Mutating an antibody Fv against a DUF7660 domain-containing protein

The target was a DUF7660 domain-containing protein from the Terrabacteria group.

Target sequence: MNRIALADFIDQLRDSMRQDPEGWENADLESFLEAMSAWTRDMDGYFMNRGEPVPDVPSWQLFAQMLLAAKIYE

Starting heavy and light chains, each numbered sequentially: VH: EVQLVESGGGLVKPGGSLRLSCAASGFVIGLHYMHWVRQAPGKGLEWVSSISFAFDETYYADSVKGRFTISRDNSGNSLFLQMNSLRVEDTAVYYCAREEEYFHRRGFSPFLENWGQGTLVTVSS VL: QSVLTQTPSASGTPGQRVTISCSGSRSNIGINGAYWFQQFPGAAPQLLIYRNDKRPSGVPARFSGSKSDTSASLAISGLRSEDEAHYYCAAFDSSTRREVFGGGTKVTVL

The two are predicted to dock like this:
């Protein structure tokens, strides 16, 4: 797991804005940042529902999860 | 729109191998949990395998663990299932499915929104 | 055996209401709710209900879902001959970290 894999994921996320614009709930910077902040506060439920431990330290995986959630979190 | 097209099914003898493919279009496959689900003739749906978004964590049903391998090619927007040491009980239509997530402040709920048309695998001597 | 338990069959005449039950556990339906598929003979499953009671675009309002504790229910009101199909419930199971399915219910329109 490394930062290059995160960069590749971010490029895929950018590609999805063009390929699947209807999949983006939060397509502008303001709403994207608001959603990221809100999900980061709420994220324990996501991990509990998937049967995963709640992260207590930063990781490249968590950063990818925050970005993905910011796309669609309401 | 979202399409999933499976291929690679066929007739194979017990102990043989097949590789299934699922071509995705209309979305970026690396952003989703992707699944293989099978249905034996006249039977119900059985989850087979999943792969996570981004970092490719893989999950398998006990009945296929050690014999099947799920993988994804993000550049080719494709999902694969390598099936080795096939048994008669593996005979089924194999579906590729895309997970979508209900994201809301009150909860999170994954579900399998999109399905391909399936590809038939027959394991018979 | 399926992880979620469904009655294997149900029937009704056109215009009647048919209800399908799905029994799960705390770790699946209890935590994550349920979703439902419709499958016509020879075809792939299609999403019918998600998050217990939500209909995707294009699904008629005569299909409705509900959840009570660890069980889910699908109702078809105003039954039509084109509703003859198999119906499956499903959920994500948090303890095993995988999708689980019901055994399916064959709905017959008399």
């Amino acid at each position: 797991m490394n930062r290059i894999a995160l960069a590749d994921f971010i490029d895929q996320l950018r590609d999805s804005m063009r390929q699947d614009p209807e999949g983006w709930e939060n397509a502008d910077l303001e709403s994207f940042l608001e959603a990221m902040s809100a999900w980061t506060r709420d994220m324990d439920g996501y991990f509990m529902n998937r049967g995963e431990p709640v992260p207590d330290v930063p990781s490249w995986q968590l950063f990818a999860q925050m970005l993905l959630a910011a796309k669609i979190y309401e | 729109e979202v399409q999933l097209v499976e291929s690679g099914g066929g007739l194979v003898k017990p102990g043989g191998s097949l590789r299934l493919s699922c071509a995705a279009s209309g979305f970026v496959i690396g952003l989703h949990y992707m699944h293989w689900v099978r249905q034996a003739p006249g039977k119900g749906l059985e989850w087979v395998s999943s792969i996570s978004f981004a970092f490719d964590e893989t999950y398998y049903a006990d009945s296929v663990k050690g014999r099947f391998t799920i993988s994804r090619d993000n550049s080719g927007n494709s999902l694969f299932l390598q099936m080795n040491s096939l048994r008669v009980e593996d005979t089924a239509v194999y579906y590729c499915a895309r997970e979508e997530e209900y994201f809301h402040r009150r909860g999170f709920s994954p579900f399998l929104e999109n399905w391909g048309q399936g590809t038939l695998v027959t394991v018979s001597s | 055996q399926s992880v979620l338990t469904q009655t294997p069959s149900a029937s009704g005449t056109p215009g009647q209401r048919v209800t399908i039950s799905c029994s799960g556990s705390r770790s699946n339906i209890g935590i994550n709710g349920a979703y439902w598929f419709q499958q016509f003979p020879g075809a792939a499953p299609q999403l019918l209900i998600y998050r217990n009671d939500k209909r995707p675009s294009g699904v008629p309002a005569r299909f409705s879902g509900s959840k009570s504790d660890t069980s889910a229910s699908l109702a078809i009101s105003g039954l039509r001959s084109e509703d003859e199909a198999h119906y499956y419930c499903a959920a994500f199971d948090s303890s095993t970290r995988r999708e689980v399915f019901g055994g399916g219910t064959k709905v017959t329109v008399l």

Every structure and binding effect described here, however plausible, was computed and not measured.

In the first round, the heavy G26Y and F53T variant was predicted to engage the target about as strongly as the starting design. Heavy F53, in CDR-H2, had lain against the target's F9, A64, Q65 and L68, whereas the smaller threonine reached only L68. Heavy 26 stayed at the fringe. Heavy L31 picked up target L68 and heavy E101 gained a hydrogen bond to target Y46, perhaps offsetting the losses. The starting design remained the incumbent.

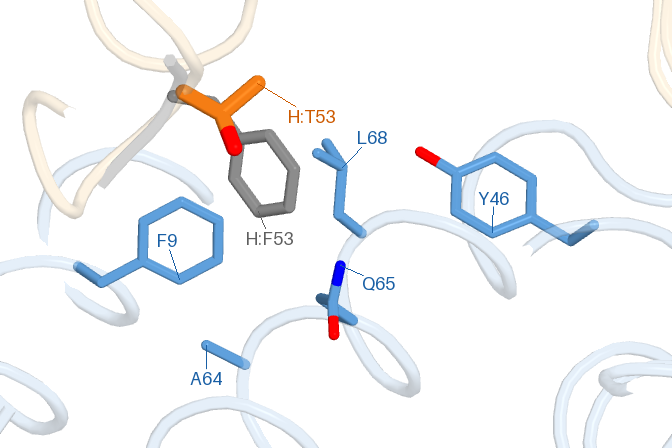
Heavy F53T, with the old side chain gray, the new one orange, and target residues including F9, A64, Q65 and L68 blue. Only one of the repeated predictions is pictured each time, with dashes for its possible hydrogen bonds; some don't hold up in repeat predictions, and the text doesn't count them.

Next came heavy V28F with L31H, both in CDR-H1, which probably impaired binding. The phenylalanine kept the valine's contacts and added target Q19, but the histidine gave up target F9 and Q12, keeping L13 and gaining L68. A polar ring may suit this greasy patch less than leucine does, though the two mutations were not separated.

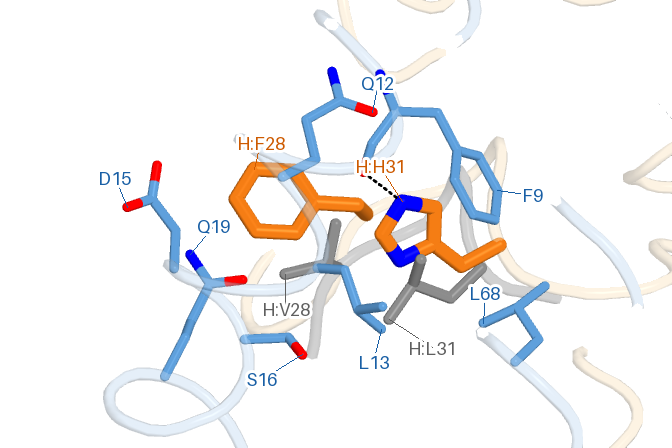
Heavy V28F and L31H beside target F9, Q12, L13, D15, S16, Q19 and L68.

Another CDR-H1 pair, heavy G30P and L31T, weakened predicted binding. The proline settled against target Q12, but the short threonine only grazed F9, Q12 and L13, where leucine had fitted closely. Both replacements of heavy L31 had thus loosened its hold on target F9, which suggested that the leucine mattered.

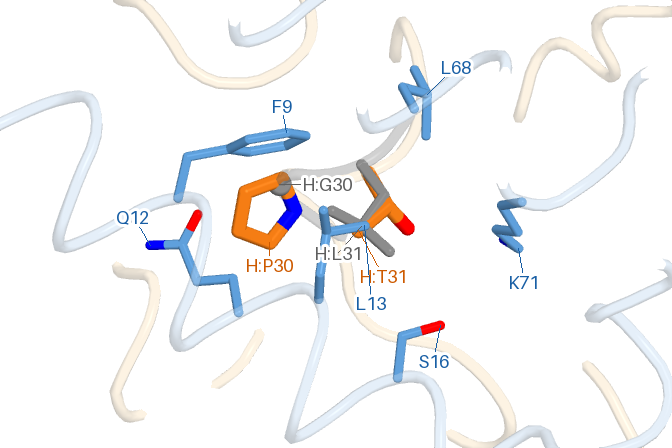
Heavy G30P and L31T near target F9, Q12 and L13.

The variant with heavy V28E and light F92Q was expected to bind less strongly than the incumbent. The glutamate hydrogen-bonded to target Q19 but brought its negative charge close to D15. In CDR-L3, the glutamine hardly reached target R50, against which the phenylalanine had rested. Either repulsion or lost packing could have been responsible.

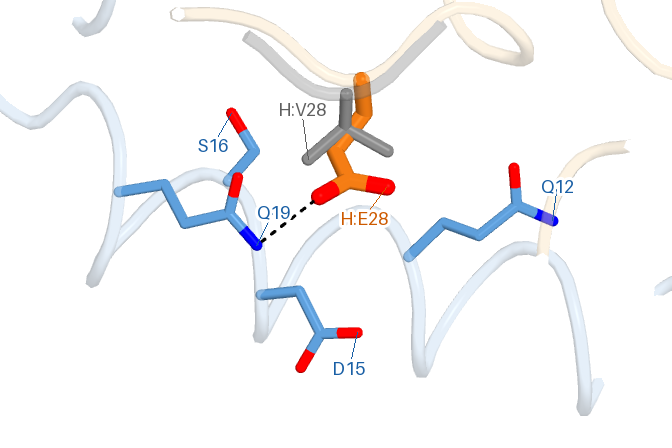
Heavy V28E beside target Q12, D15, S16 and Q19.

Heavy Y33W, in CDR-H1, probably made little difference to binding. Tyrosine and tryptophan both lay against target R50. An arginine sits comfortably on either aromatic ring, and the larger one found no new partner. The incumbent stayed.

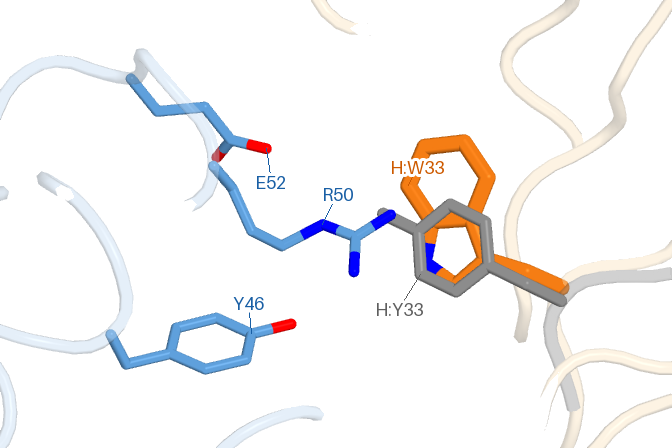
Heavy Y33W with target Y46, R50 and E52.

In CDR-L3, light S94H left predicted binding about where it was. The serine had hydrogen-bonded to the backbone of target N49. The histidine bonded to the backbone of M48 and G51 instead and leaned on G51, apparently an even exchange along the same stretch of target.

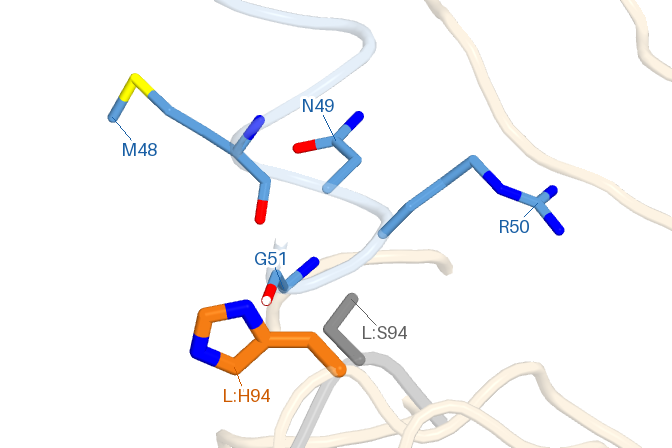
Light S94H alongside target M48, N49, R50 and G51.

The variant combining heavy Y33W and F103M was predicted to engage the target more strongly, and became the incumbent. The tryptophan again rested on target R50. In CDR-H3, the methionine kept the phenylalanine's contacts with target Y46, A69, I72 and Y73, while its backbone hydrogen-bonded to that of E74. Nearby, heavy F108 left target R50 and gained W39 and G45, and heavy E101 came against target Y46. A flexible methionine may have let the loop seat better. Since Y33W alone had been neutral, F103M was the likelier cause, although it might have needed the tryptophan.

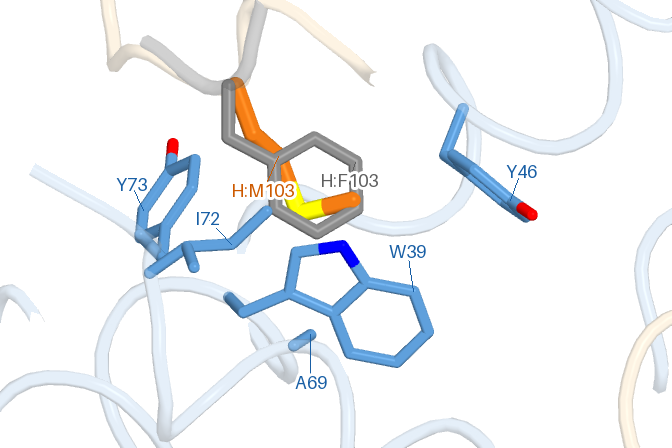
Heavy F103M among target W39, Y46, A69, I72 and Y73.

On that background, heavy H104K with light I31L probably had little effect on binding. The CDR-H3 lysine touched target E74 as the histidine had, without forming a salt bridge, and the CDR-L1 leucine took over the isoleucine's contact with target N49. Heavy R106 gained contacts, light S94 lost its hydrogen bond, and neither mutation was kept.

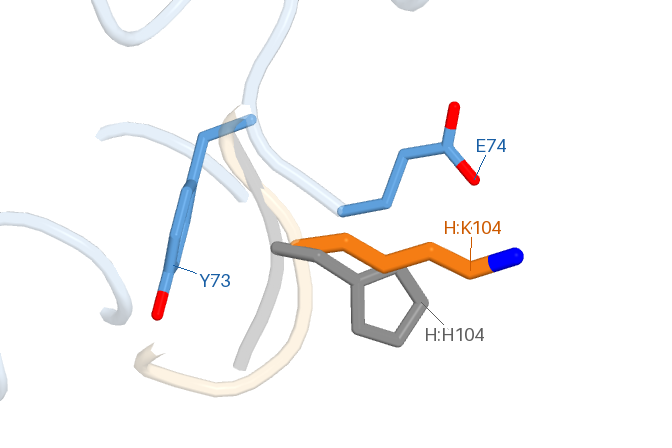
Heavy H104K next to target Y73 and E74.

Heavy F108N in CDR-H3, together with light S94A, weakened modelled binding. Heavy F108 had covered target W39, G45, Y46 and Y73, with a backbone hydrogen bond to N49, whereas the small, polar asparagine only brushed Y46. The alanine exchanged the serine's hydrogen bond to target N49 for contact with R50. Uncovering so much aromatic surface was plausibly costly, but both mutations had removed something.

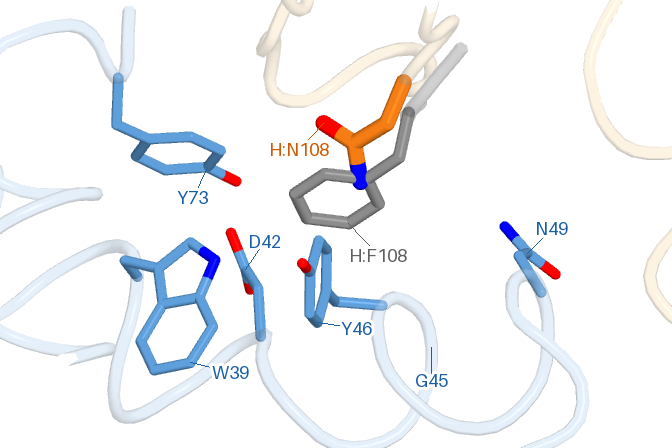
Heavy F108N facing target W39, G45, Y46, N49 and Y73.

The heavy A54I variant was predicted to bind far less strongly than the incumbent. This CDR-H2 alanine had touched only target F9, and the isoleucine added M1, A64 and Q65. But heavy F53 lost target F9, and heavy N74, in the framework, lost target Q12. The branched side chain seemed to crowd out its neighbours, so its extra contacts were a poor guide.

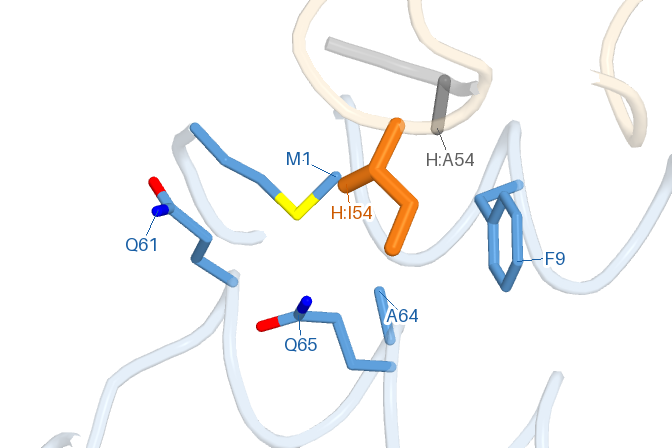
Heavy A54I against target M1, F9, A64 and Q65.

Heavy F27N with light R97Q probably impaired binding severely. Heavy 27, in CDR-H1, scarcely met the target in either form, though the phenylalanine may have supported its own loop. In CDR-L3, the glutamine stayed on target G51 but could not replace the arginine's salt bridge with E52. Several CDR-H3 contacts also disappeared, so the loss could not be pinned on that bridge.

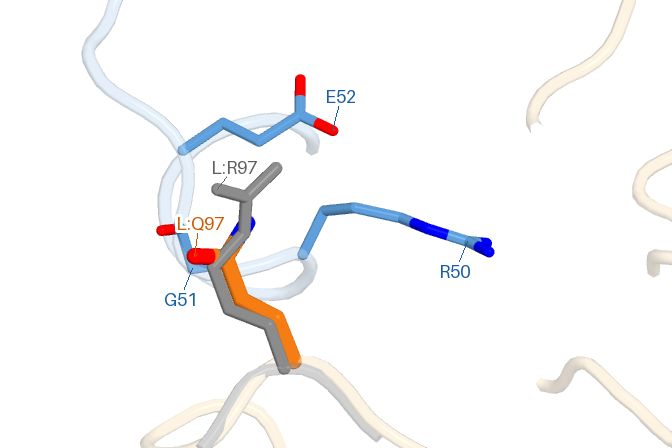
Light R97Q beside target R50, G51 and E52.

Back in CDR-H3, heavy F108L on its own greatly weakened predicted binding. The leucine kept target Y46 and the backbone bond to N49 and picked up R50, but lost W39, G45 and Y73. Heavy M103 and light N32 each lost a hydrogen bond too. Taken with the asparagine result, this suggested that the site needed a broad, flat ring, and that hydrophobicity alone was not enough.

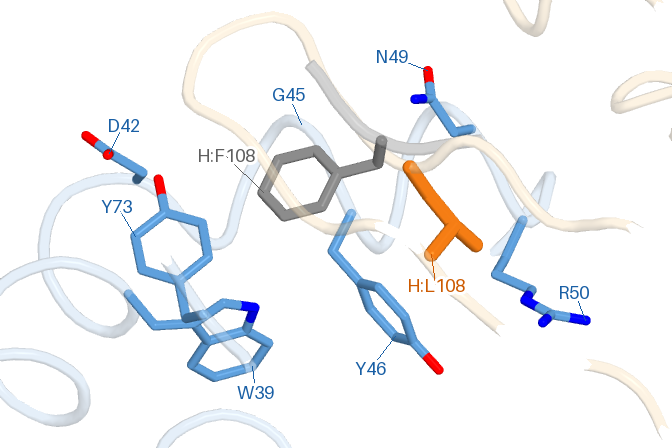
Heavy F108L with target W39, G45, Y46, N49, R50 and Y73.

The heavy R106G variant was expected to bind about as well as the incumbent, which stayed. This CDR-H3 arginine had no lasting contact with the target, and the glycine only skimmed Y73. In that pose there was apparently little to lose.

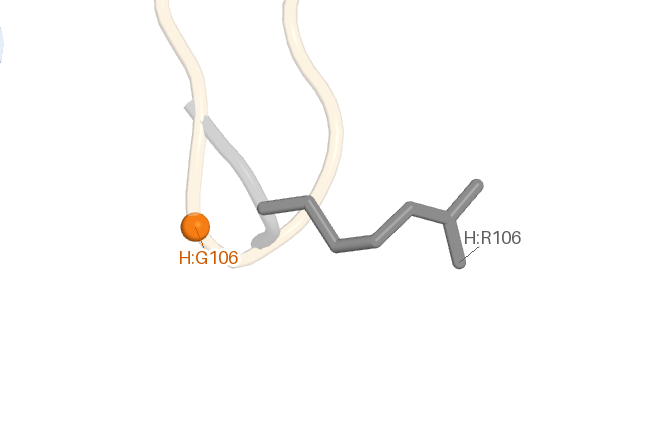
Heavy R106G, with no target residue near enough to be drawn.

Next door, heavy R105F probably impaired binding. The arginine had lain against target Y73, whereas the phenylalanine made only a backbone hydrogen bond to N49. Heavy M103 lost target Y73, and heavy E101 swapped its salt bridge from target R50 to K71. The binder appeared to have shifted into a less favorable arrangement.

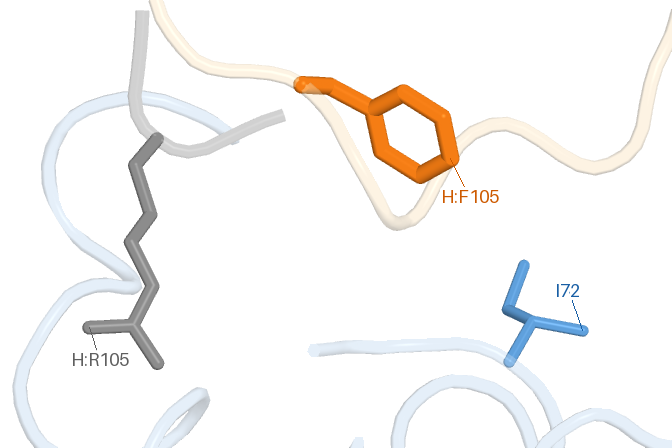
Heavy R105F near target I72, with the old binder laid onto the new pose.

Also in CDR-H3, heavy G107D strengthened predicted binding and gave a new incumbent. Neither glycine nor aspartate held any steady contact with the target, so the effect was presumably indirect. Heavy R106 now formed a salt bridge with target D42, and the backbone bond to target E74 passed from heavy M103 to R105. Replacing a flexible glycine may have steadied the loop in a shape that put the arginine to use.

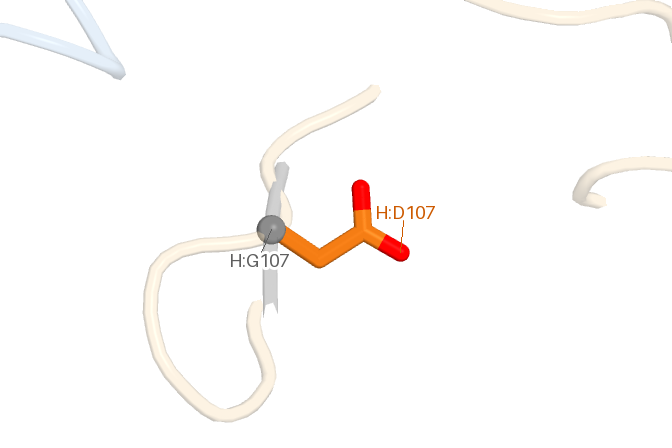
Heavy G107D, with no target residue close enough to appear.

The variant adding heavy H104K and P110F, both in CDR-H3, was predicted to engage the target about as strongly as the incumbent. The lysine lay closer against target E74, and the phenylalanine reached Y46 and N49 as well as the proline's partner, R50. However, heavy R106 lost its salt bridge and heavy F108 lost target W39. Gains and losses seemed to cancel, and the pair was not kept.

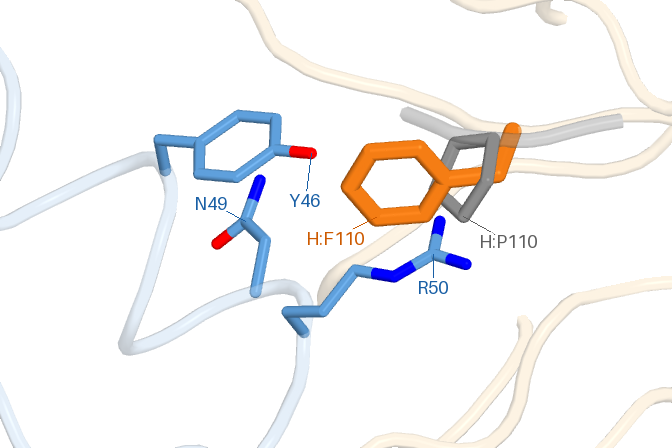
Heavy P110F beside target Y46, N49 and R50.

The best design overall therefore carried heavy Y33W, F103M and G107D, with the light chain unchanged. Its interface was modelled with confidence, and its predicted binding was far better than at the start.

Final sequences: VH: EVQLVESGGGLVKPGGSLRLSCAASGFVIGLHWMHWVRQAPGKGLEWVSSISFAFDETYYADSVKGRFTISRDNSGNSLFLQMNSLRVEDTAVYYCAREEEYMHRRDFSPFLENWGQGTLVTVSS VL: QSVLTQTPSASGTPGQRVTISCSGSRSNIGINGAYWFQQFPGAAPQLLIYRNDKRPSGVPARFSGSKSDTSASLAISGLRSEDEAHYYCAAFDSSTRREVFGGGTKVTVL

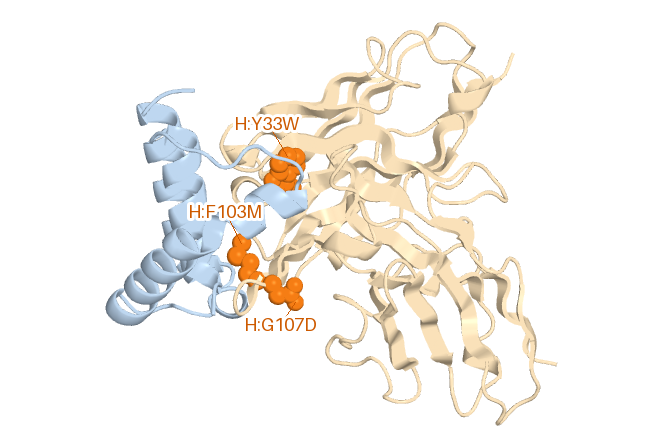
The final complex, with the target pale blue, the binder pale orange and the side chains that differ from the start as orange spheres.

So what did this target want? Above all, the predictions favored a well-seated CDR-H3: phenylalanine at heavy 108 across target W39, Y46 and Y73, methionine at heavy 103 beside target A69 and I72, arginine at heavy 105, and aspartate at heavy 107, with heavy R106 reaching target D42. Around target R50 they retained the acidic heavy E99 and E101 and the aromatic light F92, and accepted tyrosine or tryptophan at heavy 33. Light N32 and S94 supplied hydrogen bonds to the backbone of target N49.

On the patch around target F9, they favored leucine at heavy 31 and a small alanine at heavy 54, flanked by heavy F53 and F55, although threonine at 53 was tolerated in one pair. They argued against bulk at heavy 54, a smaller side chain at heavy 108 and phenylalanine at heavy 105. Less certainly, because these came only in pairs, they disfavored polar residues at heavy 27 or 31, an acid facing target D15, and the removal of light F92 or R97.